Q: What is the target?

A: A SLAP domain-containing protein from Oceanobacillus, or possibly one domain of it. The site spans helices, strands and loops, mixing aromatic and aliphatic side chains with charged ones.

Q: The binder is a 76-residue minibinder, and these are the sequences.

Target: MPQTLTFEPSWDKALPEQDRLKIKQTFAQIDHDTSEPSITFTPLWQAKNYKGELLVTVIINNYSEKELTFDQTSIHYIERGQILATHFFTLKTVIIPPKTSMPWAFIFPVKNISQQATFDNGFLRLV

Starting binder: QNYLNSKNSSFYFFALITQIIVEVEELEDSMSEEELLKEMRKVFKEVYKELESEEFKKRLKKFQKDFEKEIKKRFQ

Structure prediction before any mutation:
């Protein structure tokens, strides 16, 4: 069953066409022929916001046969093999069907970010 | 430092949109419709101050209008 790209409705309404095409192009370049892990995060962008929080924008890839939700779900932010932030996410509007990918941003509070973080070449891993 | 240059980046804008959605969802369970709309407007005001591009400010204004409509539907 081929992987499908979908957008969270409120997020979708904010997308201009050019940016939607850019995300579709990135999705098309992902090698979706993988059996493990069944949940992955393709990095798109990362930085700190004006409050010092770490924002990590990804494509969430659900390769499983089950609906993916986030309810007190622990996620690691990793740079160069080191876990530099961890946070529990409960995301009410993010419900990802089987074999479906969806762009999203994960926000890590300042207190959860190691001072060793450089905010370069980071990625996310489900715990 | 390269990430801070991206205040005009569409990806920063999308991350801020996501931040608004998440922050509002965290408040939603503890407030009436009227209280939530008031708090939402404070959240939007902070993001408006962060944006430098008039184009992104215009997009945020449209998103705010649509998102407030969506929140009102959730209380019906």
């Amino acid at each position: 069953m081929p992987q499908t790209l979908t957008f969270e409705p409120s997020w979708d309404k904010a997308l201009p066409e050019q940016d939607r095409l850019k995300i579709k192009q990135t999705f098309a370049q992902i090698d979706h022929d993988t059996s493990e892990p069944s949940i992955t995060f393709t990095p798109l962008w990362q930085a700190k916001n004006y409050k010092g929080e770490l924002l990590v924008t990804v494509i969430i890839n659900n390769y499983s046969e089950k609906e993916l939700t986030f309810d007190q779900t622990s996620i690691h932010y990793i740079e160069r093999g080191q876990i530099l932030a961890t946070h529990f996410f409960t995301l009410k509007t993010v419900i990802i069907p089987p074999k479906t990918s969806m762009p999203w941003a994960f926000i890590f509070p300042v207190k959860n970010i190691s001072q060793q973080a450089t905010f370069d070449n980071g990625f996310l891993r489900l715990v | 430092q390269n990430y801070l240059n991206s205040k005009n980046s569409s990806f920063y804008f999308f991350a801020l949109i996501t931040q608004i959605i998440v922050e509002v969802e965290e408040l939603e369970d503890s407030m009436s419709e009227e209280e939530l709309l008031k708090e939402m407007r404070k959240v939007f005001k902070e993001v408006y101050k962060e944006l430098e591009s008039e184009e992104f400010k215009k997009r945020l204004k449209k998103f705010q209008k649509d998102f407030e409509k969506e929140i009102k539907k959730r209380f019906q």

How do they meet?

A: Mostly through the binder's first helix, which lies against target residues including W11, W45, Y50 and W104. Its second helix reaches target Y50, and its third sits near target S10 and P16. All structures and outcomes here are computed, not measured in experiments.

Q: The starting binder is the running best. What does Y3V/Y12I do to it?

A: Predicted affinity is much lower. Binder position 3, in a loop, has no lasting contact either way. On the first helix, Y12 lies against target W45 and N49, whereas isoleucine reaches only W45, and the pose shifts. The shorter side chain may cover that surface less well.

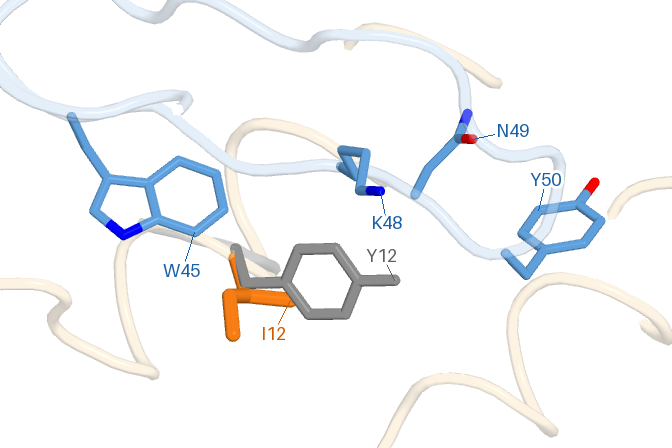
Y12I beside target W45, K48, N49 and Y50, with the old side chain gray, the new one orange and target residues blue. Only one of the repeated predictions is pictured each time, with dashes for its possible hydrogen bonds; the text goes by what most predictions agree on, which may be fewer bonds.

Q: What about E25I/R59D?

A: It underperforms in silico. Isoleucine touches target K92 and T93 but cannot keep the hydrogen bond from binder E25 to T93. On the third helix, R59D gives up contact with target P16 and a salt bridge to target D19. Either loss could matter.

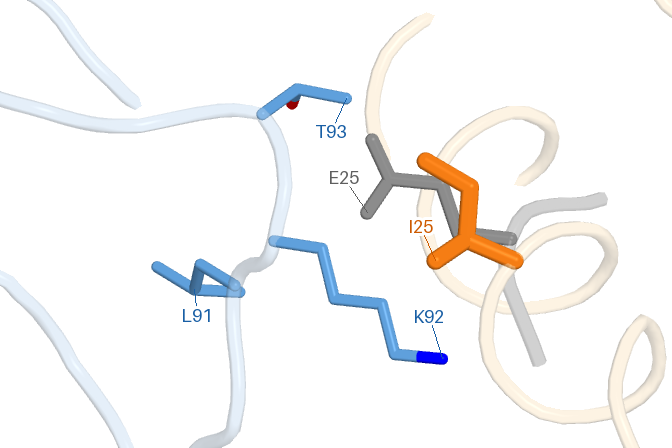
E25I with target L91, K92 and T93.

Q: And two tryptophans, F14W/E23W?

A: The modelled interaction gets weaker. Binder F14 rests against target W11, L15, P16 and D19. Tryptophan adds A14 and hydrogen-bonds to D19 but leaves P16. At binder position 23, the salt bridge to target K51 disappears with nothing in its place.

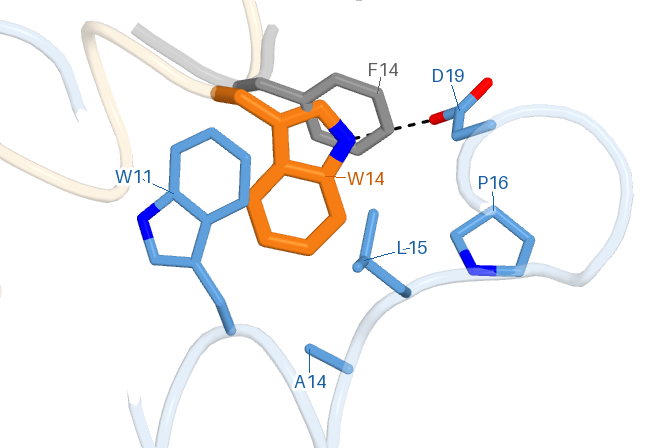
F14W among target W11, A14, L15, P16 and D19.

Q: How does E23A/E50G fare?

A: It comes out far behind in the prediction. Alanine cannot pair with target K51, and glycine hardly meets target Y50, which binder E50 leans against. Binder Q19 and E46 lose their contacts with that tyrosine too. Glycine may also loosen the second helix.

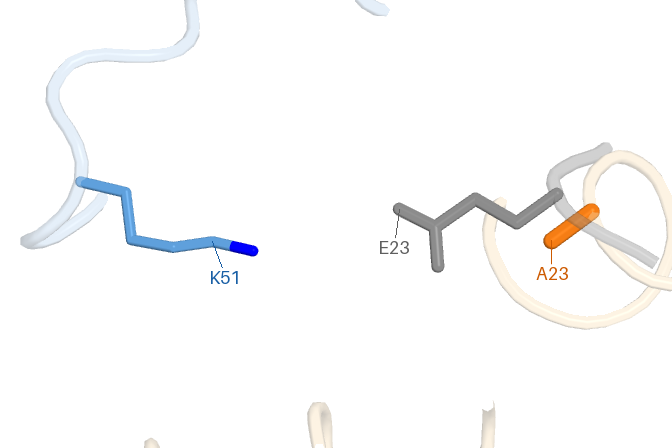
E23A with target K51.

Q: What happens with Y12T/E23R?

A: Predicted binding is reduced. Threonine only grazes target W45 and misses N49. Arginine reverses the charge pattern at binder position 23, pairing with target E53 but sitting near the like charge of K51. The pose shifts, and binder F14 leaves target P16 and D19.

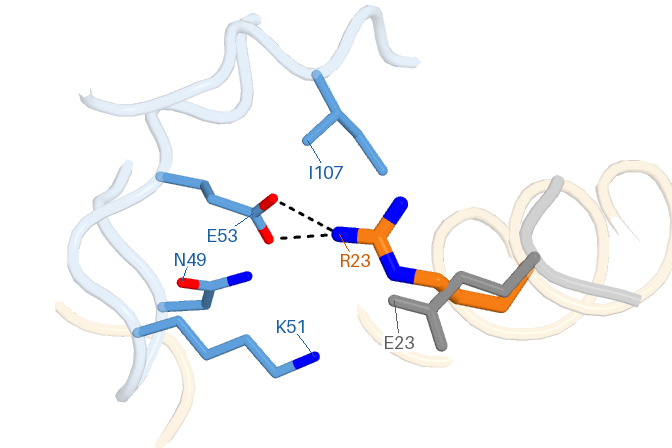
E23R with target N49, K51, E53 and I107.

Q: And I17V/D29Q?

A: Predicted binding is essentially unchanged, so the running best stays. Valine touches target A14 as isoleucine does. Glutamine, in a binder loop, gives up the salt bridge from D29 to target K92, which suggests that this pair is dispensable.

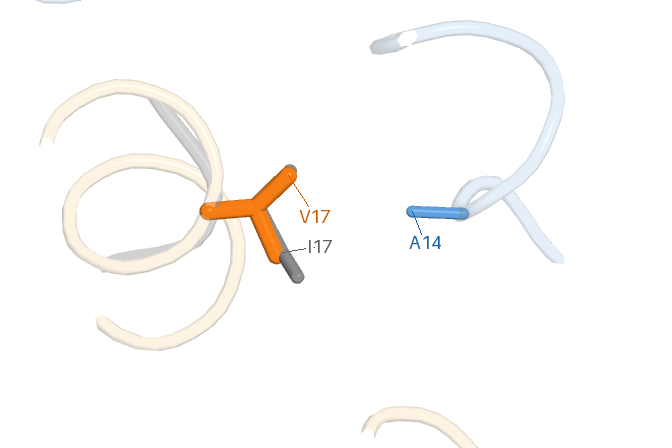
I17V with target A14.

Q: What comes of F11Q/Y12L?

A: The modelled interaction gets much weaker. Binder F11 contacts target L44 and W45, while glutamine keeps only W45. Leucine at 12 leaves target W45 and N49 and merely brushes A47 and K48. Removing neighboring rings probably leaves this largely nonpolar patch poorly covered.

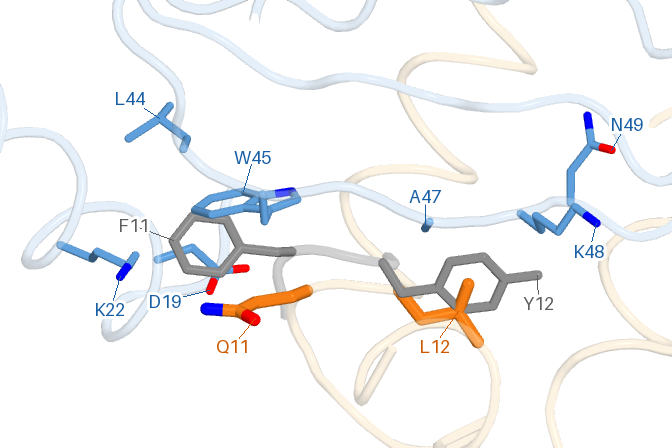
F11Q/Y12L with target D19, K22, L44, W45, A47, K48 and N49.

Q: How about T18M/F63L?

A: This design comes out behind in the prediction. Binder T18 hydrogen-bonds to target W11 and nestles against W104 and A105. Methionine, longer and without a hydroxyl, only rests against W11. On the third helix, F63L loses contact with target S10, so the cost cannot be assigned to either swap alone.

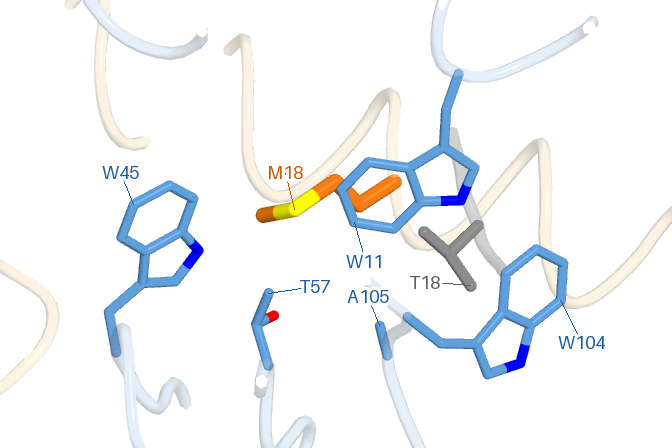
T18M with target W11, W45, T57, W104 and A105.

Q: What does Y12W/E46F give?

A: A large drop in predicted affinity. Tryptophan keeps neither of the tyrosine's contacts with target W45 and N49, and phenylalanine loses the contact of binder E46 with target Y50. Binder S10 also loses its hydrogen bond to target D19. An aromatic ring alone does not seem enough at position 12.

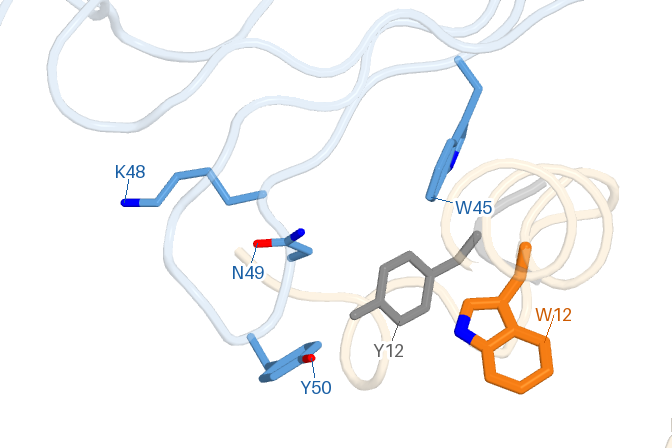
Y12W with target W45, K48, N49 and Y50.

Q: And Q19D/R59Q?

A: It underperforms badly in silico. No reliable pose emerges, so the new contacts are unknown. Binder Q19 hydrogen-bonds to target N49 and Y50 and touches I107; aspartate is shorter, charged and lacks the amide donor. R59Q also removes the charge that pairs with target D19.

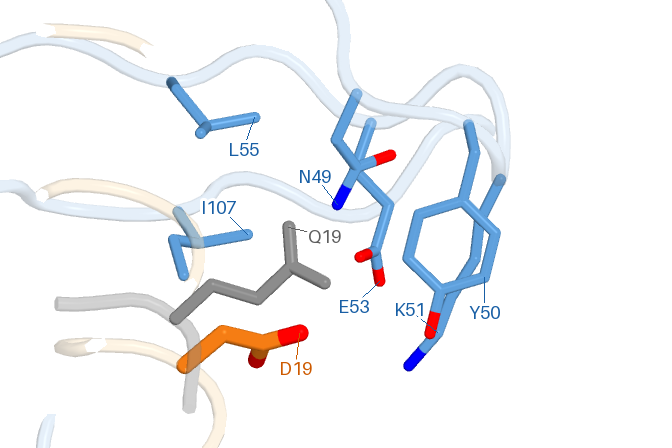
Q19D with target N49, Y50, K51, E53, L55 and I107.

Q: Where does Y3W/F13M land?

A: Behind the running best in the prediction. Tryptophan gives the binder's loop new contacts with target A47 and K48, and binder position 13 only skims target A14 before and after. The contacts do not explain the decline.

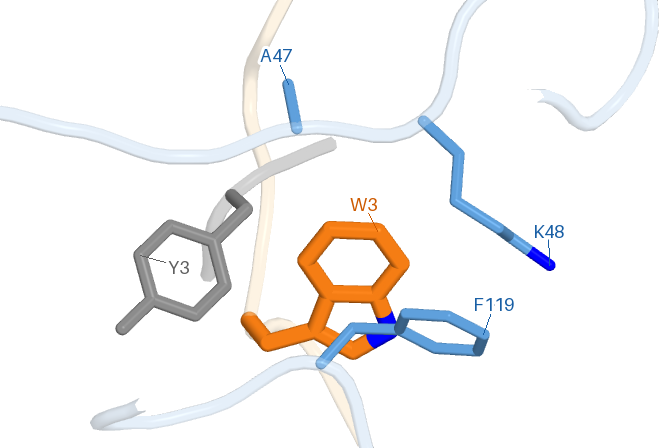
Y3W with target A47, K48 and F119, with the old binder laid onto the new pose.

Q: What about S10Q/E23D?

A: Predicted affinity is lower. Binder S10 hydrogen-bonds to target D19, while the longer glutamine makes only glancing contact with D19 and K22. Aspartate keeps the charge at binder position 23 but loses the bridge to target K51, perhaps for lack of reach.

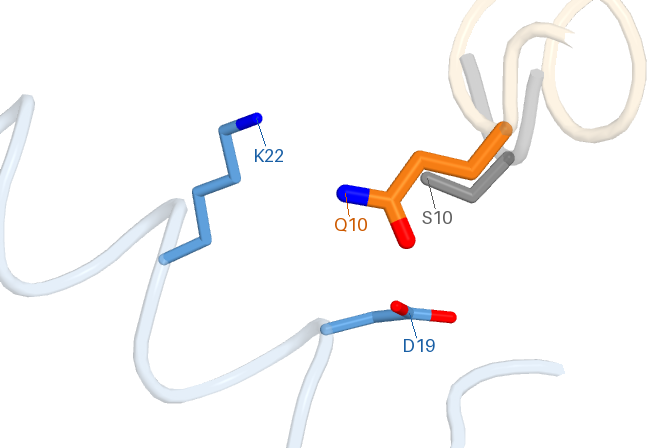
S10Q with target D19 and K22.

Q: And E23Y/E50N?

A: It is about level in the prediction and is not carried forward. Asparagine still leans against target Y50, while the new tyrosine loses the salt bridge to target K51. Binder Q19 trades its hydrogen bond to target Y50 for one to E53. Neither the bridge nor that Y50 bond looks essential, which argues against blaming earlier declines on them alone.

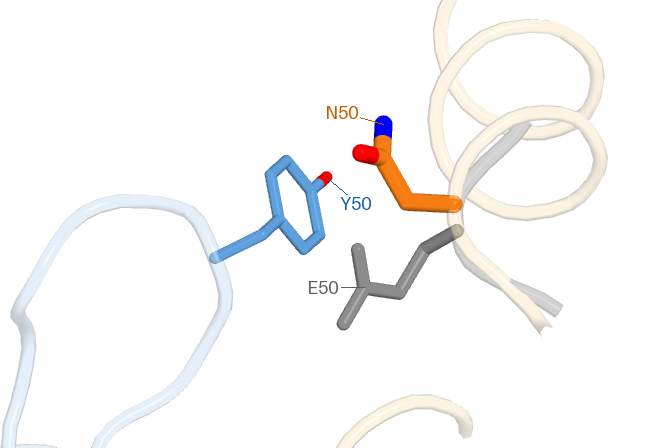
E50N with target Y50.

Q: What does I17L/T18S do?

A: Predicted binding is improved, and this becomes the running best. Leucine has less contact with target A14 than isoleucine. Serine keeps the threonine's hydrogen bond to target W11 and its contacts with W104 and A105, and the backbone of binder F14 gains a hydrogen bond to target W11. Dropping a methyl group may let the helix settle, and both new residues favor helices more than the old, but neither swap is isolated.

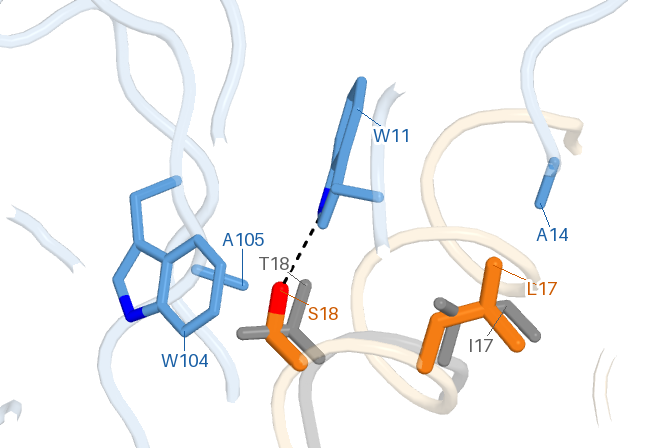
T18S/I17L with target W11, A14, W104 and A105.

Q: On that running best, how does E46Y/E50Q fare?

A: Predicted binding is sharply reduced. Both binder glutamates contact target Y50 beforehand, and afterwards there is no trustworthy pose to inspect. Since asparagine is tolerated at 50, the ring at 46 is a plausible culprit, though that is only an inference.

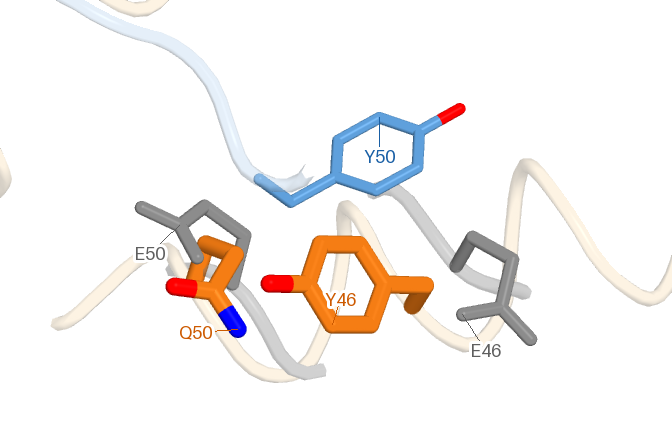
E46Y/E50Q with target Y50.

Q: And Y12W/E50L?

A: It falls far behind in the prediction, without a dependable pose. In the running best, binder Y12 contacts target W45, N49 and L55, and binder E50 meets target Y50. Both designs containing Y12W do poorly, hinting that tryptophan fits badly here, though each carries another swap.

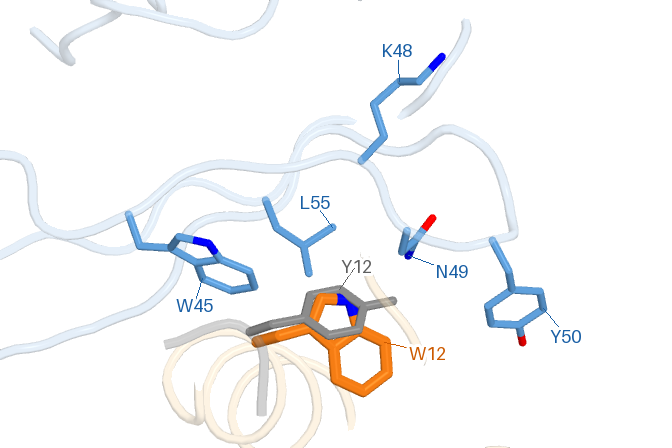
Y12W with target W45, K48, N49, Y50 and L55.

Q: What about F11W/F14M?

A: It outperforms the running best in silico and replaces it. The binder's new tryptophan keeps target L44 and W45 and extends to K22, I23 and T57, apparently filling room that phenylalanine leaves empty. Flexible methionine keeps target W11, L15 and P16, adding A14 and leaving D19. Binder Y12 gains a hydrogen bond to the backbone of target Y50, while binder R59 exchanges its salt bridge for a bond to the backbone of target A14. The two swaps share the credit.

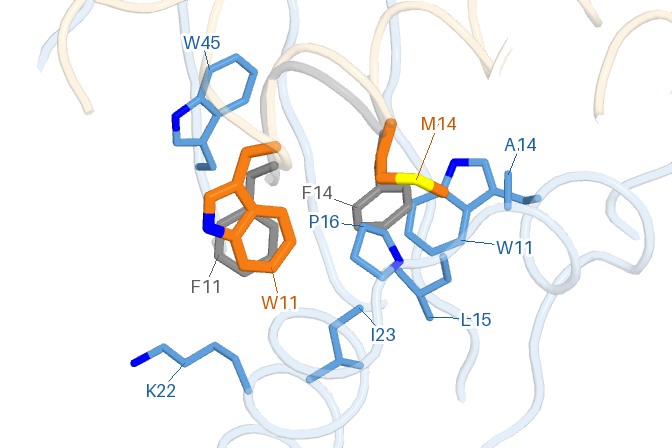
F14M/F11W with target W11, A14, L15, P16, K22, I23 and W45.

Q: Which design is best overall?

A: The one carrying F11W/F14M/I17L/T18S. Its predicted affinity is far higher than the starting binder's, and its modelled interface is confident.

Final binder: QNYLNSKNSSWYFMALLSQIIVEVEELEDSMSEEELLKEMRKVFKEVYKELESEEFKKRLKKFQKDFEKEIKKRFQ

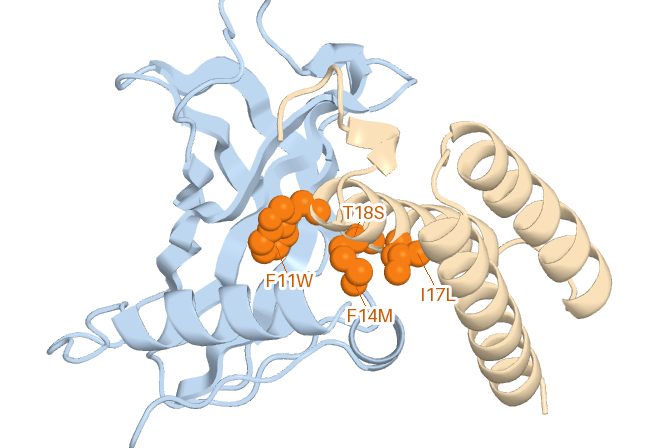
The whole final complex, with the target pale blue, the binder pale orange and side chains that differ from the start as orange spheres.

Q: So what does this target want from a binder?

A: The predictions favor a first helix that combines broad nonpolar contact with well-placed hydrogen bonds. That means tryptophan at binder position 11 against target L44 and W45, tyrosine at 12 beside target W45 and N49, and methionine at 14 near target L15 and P16. It also means small hydroxyl side chains at 10 and 18, for target D19 and W11, and glutamine at 19 for target N49 and Y50. Leucine suits 17, a polar side chain at 50 keeps contact with target Y50, and arginine at 59 reaches target P16. The salt bridges from binder positions 23 and 29 appear less important.

Because the swaps come in pairs, the warnings are tentative. The predictions disfavor designs that replace binder Y12, lengthen the side chain at 10 or 18, put glutamine at 11 or aspartate at 19, remove R59, or place an aromatic ring at 46 or glycine at 50.